User: The target is a 2Fe-2S ferredoxin-type domain-containing protein: MPKVVILKDGLRHEGEVRPNTNLVVRAGIKQFPFPHLRYSCGMGKCATCTCKVHQGAEHLAEPNWKEKKQLGERLEQGYRLACQLWINHDIEISQDDATAS

The starting binder is a nanobody: QVQLVESGGGLVQAGGSLRLSCAASGRSSSPYPMAWFRQAPGKEREFVAAVRRSGNTYYADSVKGRFTISRDNAKNTVFLQMNSLKPEDTAVYYCAASIYYLSYFREEKFKYWGQGTQVTVSS

Modelled complex:
Amino acid sequence: MPKVVILKDGLRHEGEVRPNTNLVVRAGIKQFPFPHLRYSCGMGKCATCTCKVHQGAEHLAEPNWKEKKQLGERLEQGYRLACQLWINHDIEISQDDATAS
Amino acid sequence: QVQLVESGGGLVQAGGSLRLSCAASGRSSSPYPMAWFRQAPGKEREFVAAVRRSGNTYYADSVKGRFTISRDNAKNTVFLQMNSLKPEDTAVYYCAASIYYLSYFREEKFKYWGQGTQVTVSS
Repeated sequence: MPKVVILKDGLRHEGEVRPNTNLVVRAGIKQFPFPHLRYSCGMGKCATCTCKVHQGAEHLAEPNWKEKKQLGERLEQGYRLACQLWINHDIEISQDDATAS
Repeated sequence: QVQLVESGGGLVQAGGSLRLSCAASGRSSSPYPMAWFRQAPGKEREFVAAVRRSGNTYYADSVKGRFTISRDNAKNTVFLQMNSLKPEDTAVYYCAASIYYLSYFREEKFKYWGQGTQVTVSS
């Protein structure tokens, strides 16, 4: 089972998820990573779920149209929209930089 | 960390062909874009070709129709098939990679580089 690490507010939150899991969908039903993951629309129409991928980026699909629109050049710095990700491998993400704005 | 090792360079007559290979190893198993750059003596390094992990390919105008870039994601290897070689193709060819998505293939955006392989095209 993929291991997911979320770094937020100076804290490390860990859990395991089933393969092909969307973290925002899972948080929406009050399962890990709830309540630690920041999100709003869940559909790529906003940037609230923006996260920086520290490990595991090479296993993610290429950014889709929504991520390109919302993130632009931030994609080149490792940023993704968590609501647009389907997790199949270990991953470590953070939302500290996105919330510090 | 990604390490890149080029091979396949050498001396070839004008009009001939060469196939370059670049194997990626290290922690990253499937870099997003991989690309070839080249540098002739006394010139700036220039873009030659790139391939995204999706398989989409991109070429400099000077090589379109003559060079073909491809990648084998299972082996983390990129290839550059160079046909109809000209003396002006003489250069050191460098393999480059990024572990993040790149919108444009600018030299300064690639974090990982090979040592280069010499291609010499005699007239």

Where is the site?

Model: It spans target residues K52 to P63, together with K68, G72, E73 and L75 to G78, a glutamate-rich mix of strand, helix and loop. Numbering runs sequentially along each chain, not by an antibody scheme. The structures and binding effects described here, however plausible, are computed rather than measured.

User: What does Y101F do in the binder's CDR3?

Model: The starting design has no reliable pose, so Y101's contacts are unknown. The variant ranks about the same and is not kept. Without the hydroxyl, the pose is still uncertain.

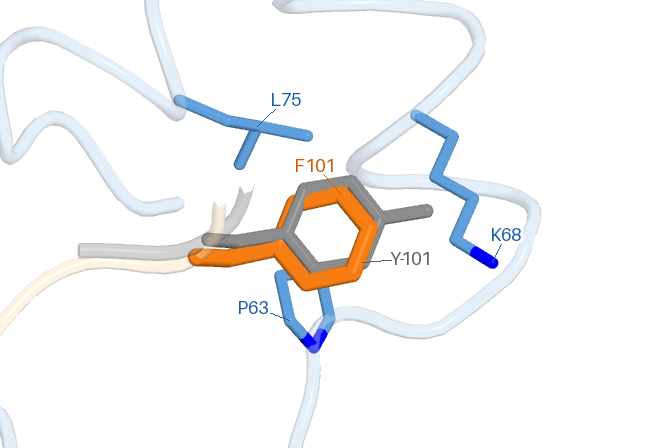
Y101F is shown near target P63, K68 and L75, with the old side chain gray, the new one orange and target residues blue. These views use one predicted model apiece and draw its polar contacts as dashes; the description keeps to bonds found in a majority of the models.

User: And L102S, next door?

Model: L102's partners are also unknown. This variant ranks worse, so leucine stays. No dependable pose emerges to explain why.

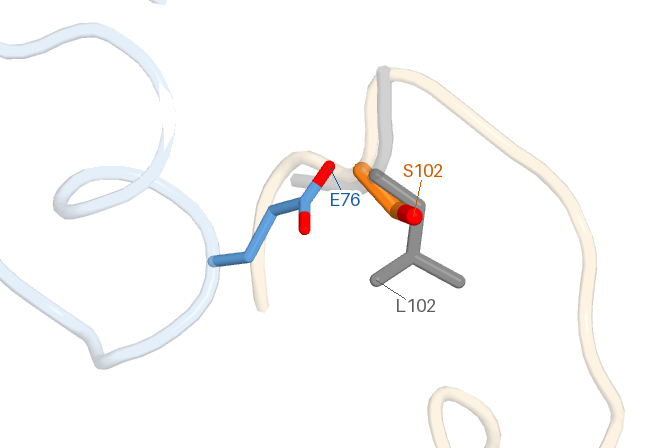
L102S is shown with target E76.

User: What about R53Y in CDR2 with S103Y in CDR3?

Model: Neither original residue can be placed against the target. The variant is a better predicted binder and becomes the baseline. A pose now emerges: binder Y53 rests against target E62, and binder Y103 against target G72, E73, L75 and E76. Their backbones hydrogen-bond to E62 and E76, respectively. The rings plausibly supply broad packing surfaces, though neither substitution can be credited alone.

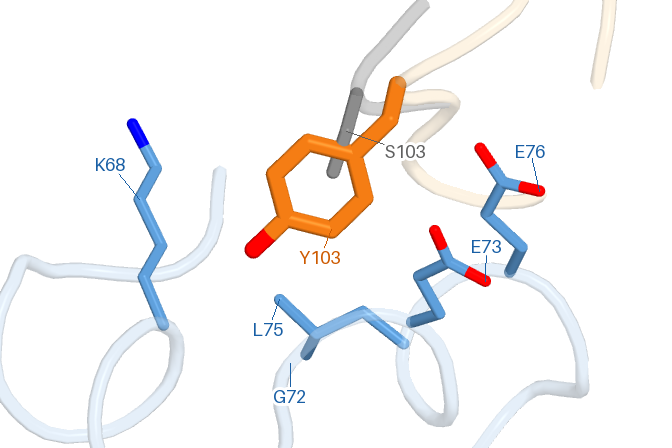
S103Y is shown with target K68, G72, E73, L75 and E76.

User: How do S28N and Y101S fare together?

Model: In the baseline, CDR1's S28 grazes target H59, while Y101 lies against target P63, K68 and L75. The variant scores far below the baseline and is dropped. Its pose is unreliable. Losing the ring is the likelier cause, but S28N may contribute.

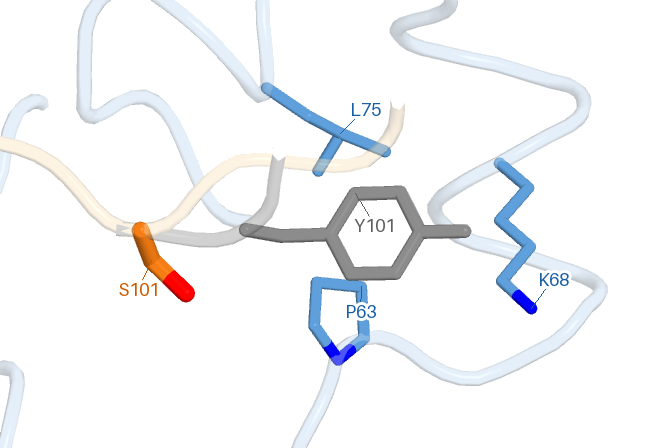
Y101S is shown with target P63, K68 and L75.

User: And S29R with P31D, both in CDR1?

Model: S29 brushes target E58, and P31 sits against it. The pair ranks worse and is not kept. The binder can no longer be placed with confidence. Aspartate might repel that glutamate, or the loop might need proline's stiffness, but arginine's effect cannot be separated out.

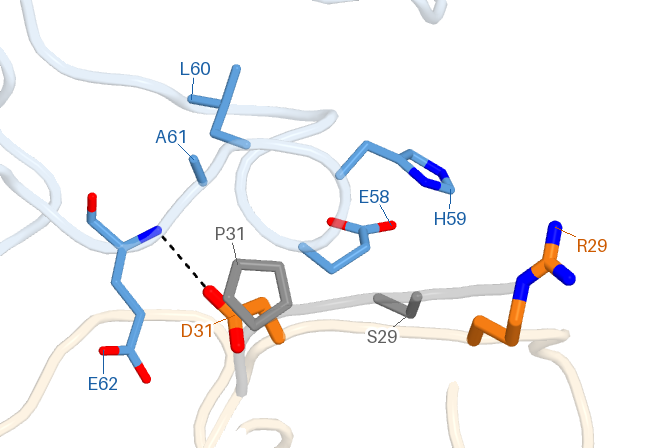
P31D and S29R are shown with target E58 to E62.

User: What does R27K do?

Model: R27, in CDR1, only skims target H59. The variant scores about level with the baseline, which stands. Lysine finds no lasting partner, and binder Y53 loses its contacts with target E62, suggesting that these are dispensable here.

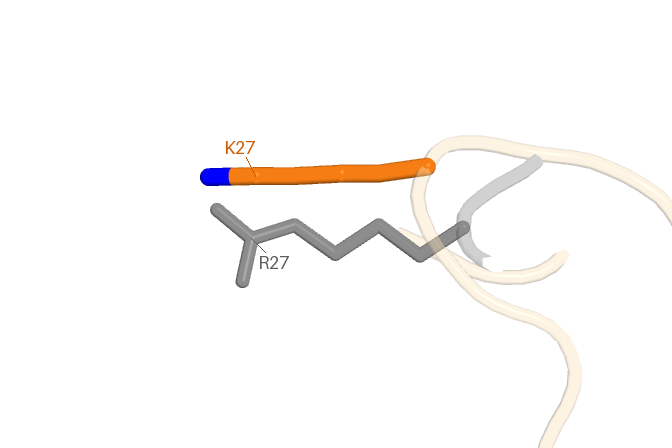
R27K is shown with the old binder laid onto the new pose and no target residue close enough to draw.

User: What about P33S with Y101W?

Model: P33, in CDR1, has no stable target contact, while Y101 meets target P63, K68 and L75. The variant is predicted to bind far more tightly, and both substitutions carry forward. W101 keeps those partners and adds target E62, while S33 stays out of contact.

Elsewhere, binder R52 gains a salt bridge with target E62, and binder Y32 a hydrogen bond to target L60's backbone. Binder Y53 shifts from target E62 to E58, and Y103 leaves target E73. The larger ring, a CDR1 freed of a proline, or both may reseat the loops.

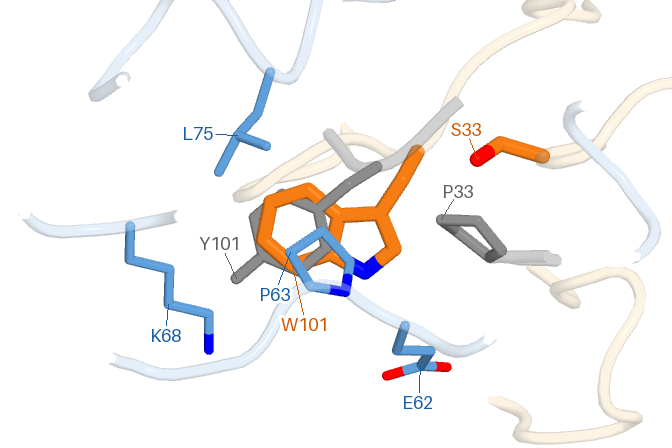
Y101W and P33S are shown with target E62, P63, K68 and L75.

User: What happens with W101F?

Model: W101 covers target E62, P63, K68 and L75. The variant ranks about the same, and tryptophan stays. Phenylalanine retains only P63, and binder Y32 loses its bond to target L60. A smaller ring apparently suffices, which cautions against crediting the previous gain to tryptophan alone.

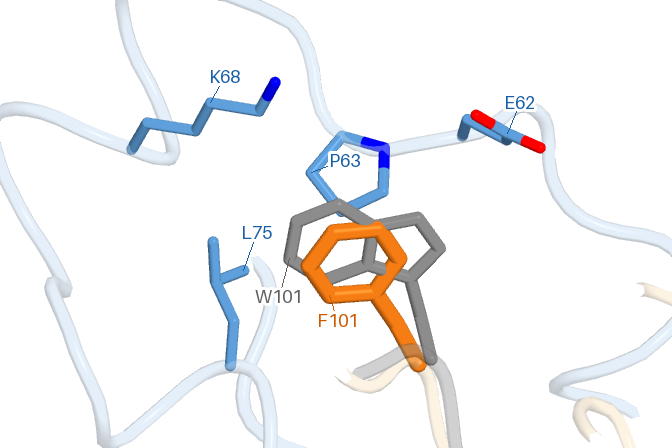
W101F is shown with target E62, P63, K68 and L75.

User: And Y100Q with Y104M, in CDR3?

Model: Y100 hydrogen-bonds to the backbone of target V53 and nestles against A57, E76, Q77 and G78, while Y104 just reaches target E76. The variant is inferior by the score and is set aside. Q100 touches E76 and bonds to G78's backbone, and M104 remains marginal. Glutamine probably cannot replace the ring's packing, although both positions change at once.

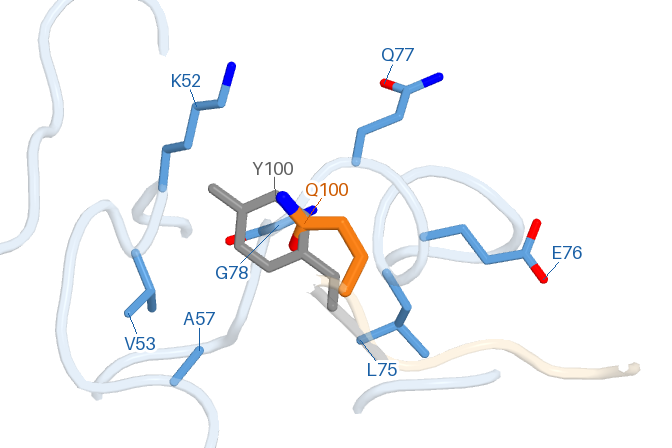
Y100Q is shown with target V53, A57 and L75 to G78.

User: What about Y100F alone?

Model: This removes the hydroxyl from the tyrosine that bonds to target V53. The variant is a poorer predicted binder, so Y100 stays. Phenylalanine keeps the same packing partners but loses that bond, which suggests the hydroxyl matters. Binder S29 also gains a hydrogen bond to target E58, while binder Y32 leaves target A57.

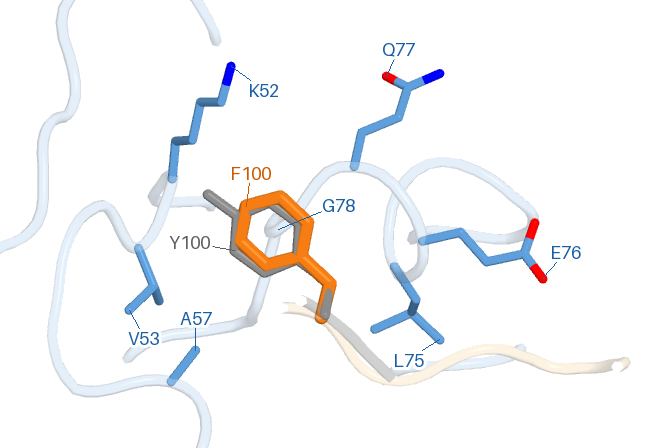
Y100F is shown with target V53, A57 and L75 to G78.

User: How does F105Y fare?

Model: F105, in CDR3, has no persistent target contact. The variant scores above the baseline and replaces it. Y105 has no such contact either, although binder S30 now leans on target E58. The contacts offer no direct explanation.

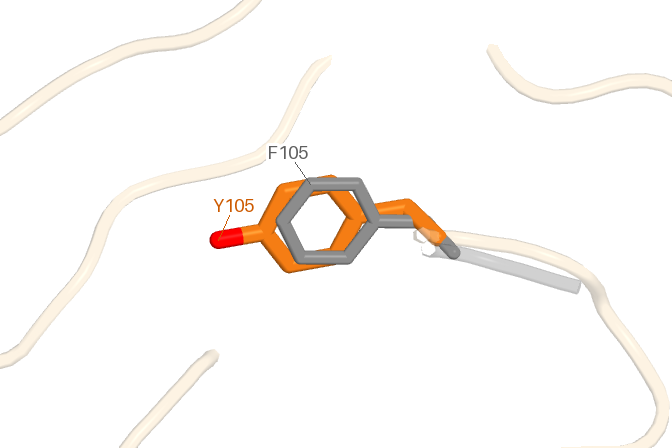
F105Y is shown with no target residue close enough to draw.

User: And Y58E in the binder's CDR2?

Model: Binder Y58 lightly touches target E62. The variant is superior by the score and becomes the baseline. The new glutamate has no steady partner on the target, so the contacts leave this gain unexplained.

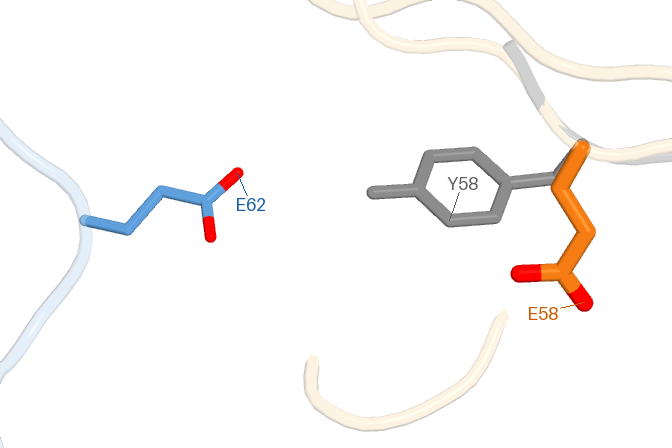
Binder Y58E is shown with target E62.

User: What do Y53A and Y100E do together?

Model: Binder Y53 lies against target E58 and H59, while Y100 bonds to target V53 and contacts A57 and E76 to G78. The variant is predicted to bind far more weakly and is discarded. No trustworthy pose remains. Removing both rings and placing a negative charge near target E76 could each contribute.

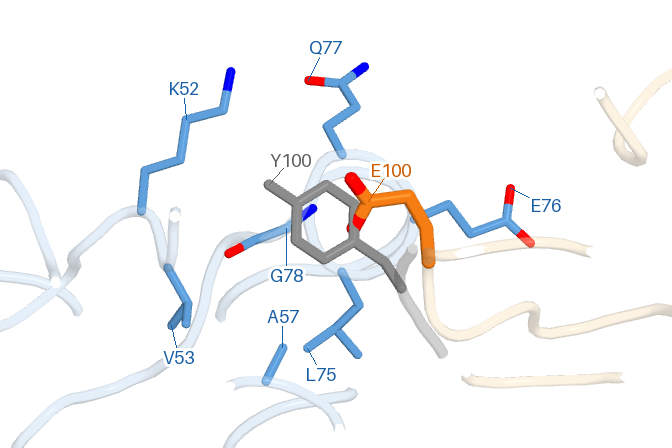
Y100E is shown with target V53, A57 and L75 to G78.

User: What about Y53M?

Model: This replaces the ring lying on target E58 and H59 with a flexible chain. The variant ranks worse, so Y53 stays. Methionine keeps E58 but not H59. Around target E62, binder Y32 and S54 gain contacts while R52 loses packing, and binder R27 and S29 lose hydrogen bonds to target H54 and Q55. A flat ring may seat the neighbouring loops better.

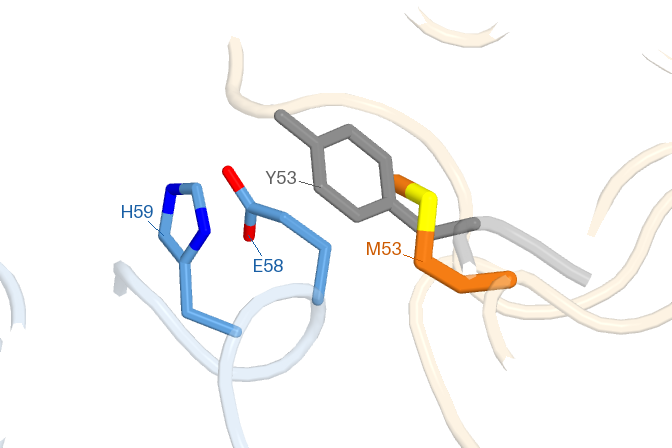
Y53M is shown with target E58 and H59.

User: And W101I?

Model: W101 spans target E62, P63, K68 and L75. The variant is a far poorer predicted binder and is dropped. Isoleucine reaches only E62 and P63. Binder R27, S30 and Y32 lose contacts, although binder S54 and Y104 gain hydrogen bonds. Since phenylalanine also loses K68 and L75 without a penalty, the likely problem is a branched side chain replacing a flat aromatic one.

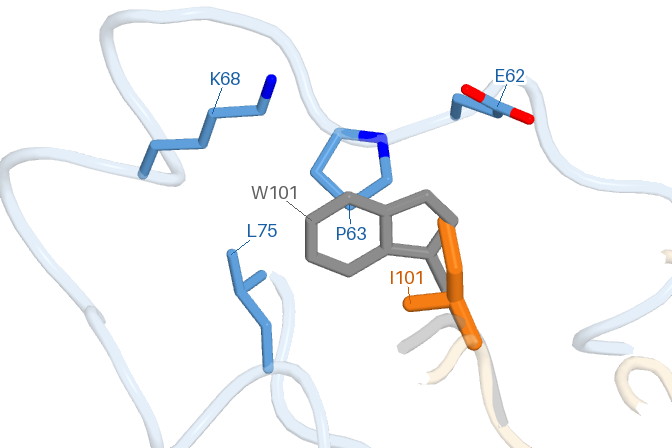
W101I is shown with target E62, P63, K68 and L75.

User: What does Y103Q do?

Model: Y103 presses against target K68, G72 and E76, hydrogen-bonding to G72's backbone and, through its own backbone, to E76. The variant scores below the baseline and is not kept. Glutamine retains only the backbone bond to E76. Binder S54 gains a bond to target E62, and S29 loses one to target Q55. The lost ring packing and G72 bond probably explain the decline.

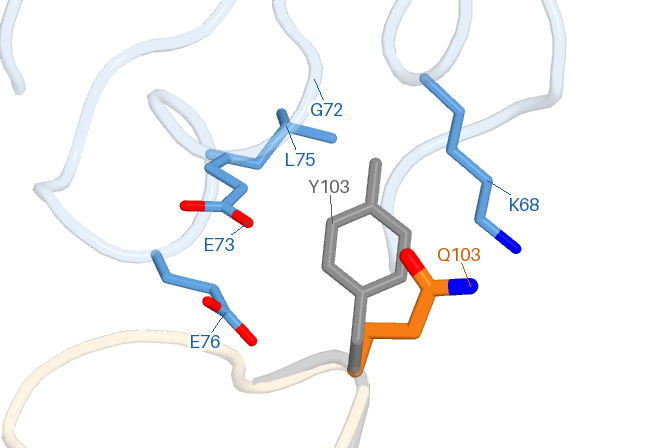
Y103Q is shown with target K68, G72, E73, L75 and E76.

User: Which design is best overall?

Model: The design carrying P33S, R53Y, Y58E, Y101W, S103Y and F105Y ranks far better than the start and has a confidently predicted interface: QVQLVESGGGLVQAGGSLRLSCAASGRSSSPYSMAWFRQAPGKEREFVAAVRYSGNTEYADSVKGRFTISRDNAKNTVFLQMNSLKPEDTAVYYCAASIYWLYYYREEKFKYWGQGTQVTVSS

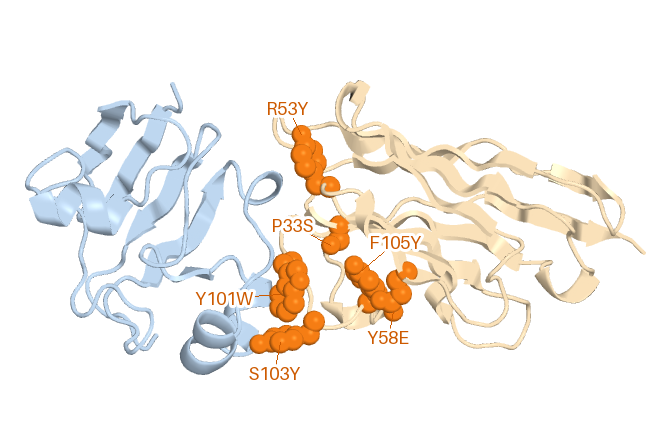
The final complex is shown with the target pale blue, the binder pale orange and side chains that differ from the start as orange spheres.

User: What does this target want from a binder?

Model: The predictions favor an aromatic CDR3. That means tyrosine at 100 to bond to target V53's backbone, tryptophan or phenylalanine at 101 against target P63, and tyrosine at 103 against target K68, G72 and E76. In CDR2, they favor tyrosine at 53 over target E58 and H59.

Polar contacts surround these rings in the model. Binder R52 and K109 form salt bridges with target E62 and E76, though neither is varied here, and CDR1 hydrogen-bonds along target H54 to E62. Binder Y105 and E58 are also favored, for reasons the contacts do not reveal.

The predictions argue against non-aromatic side chains at binder positions 53, 100, 101 and 103, against removing Y100's hydroxyl, and against L102S or the S29R and P31D pair.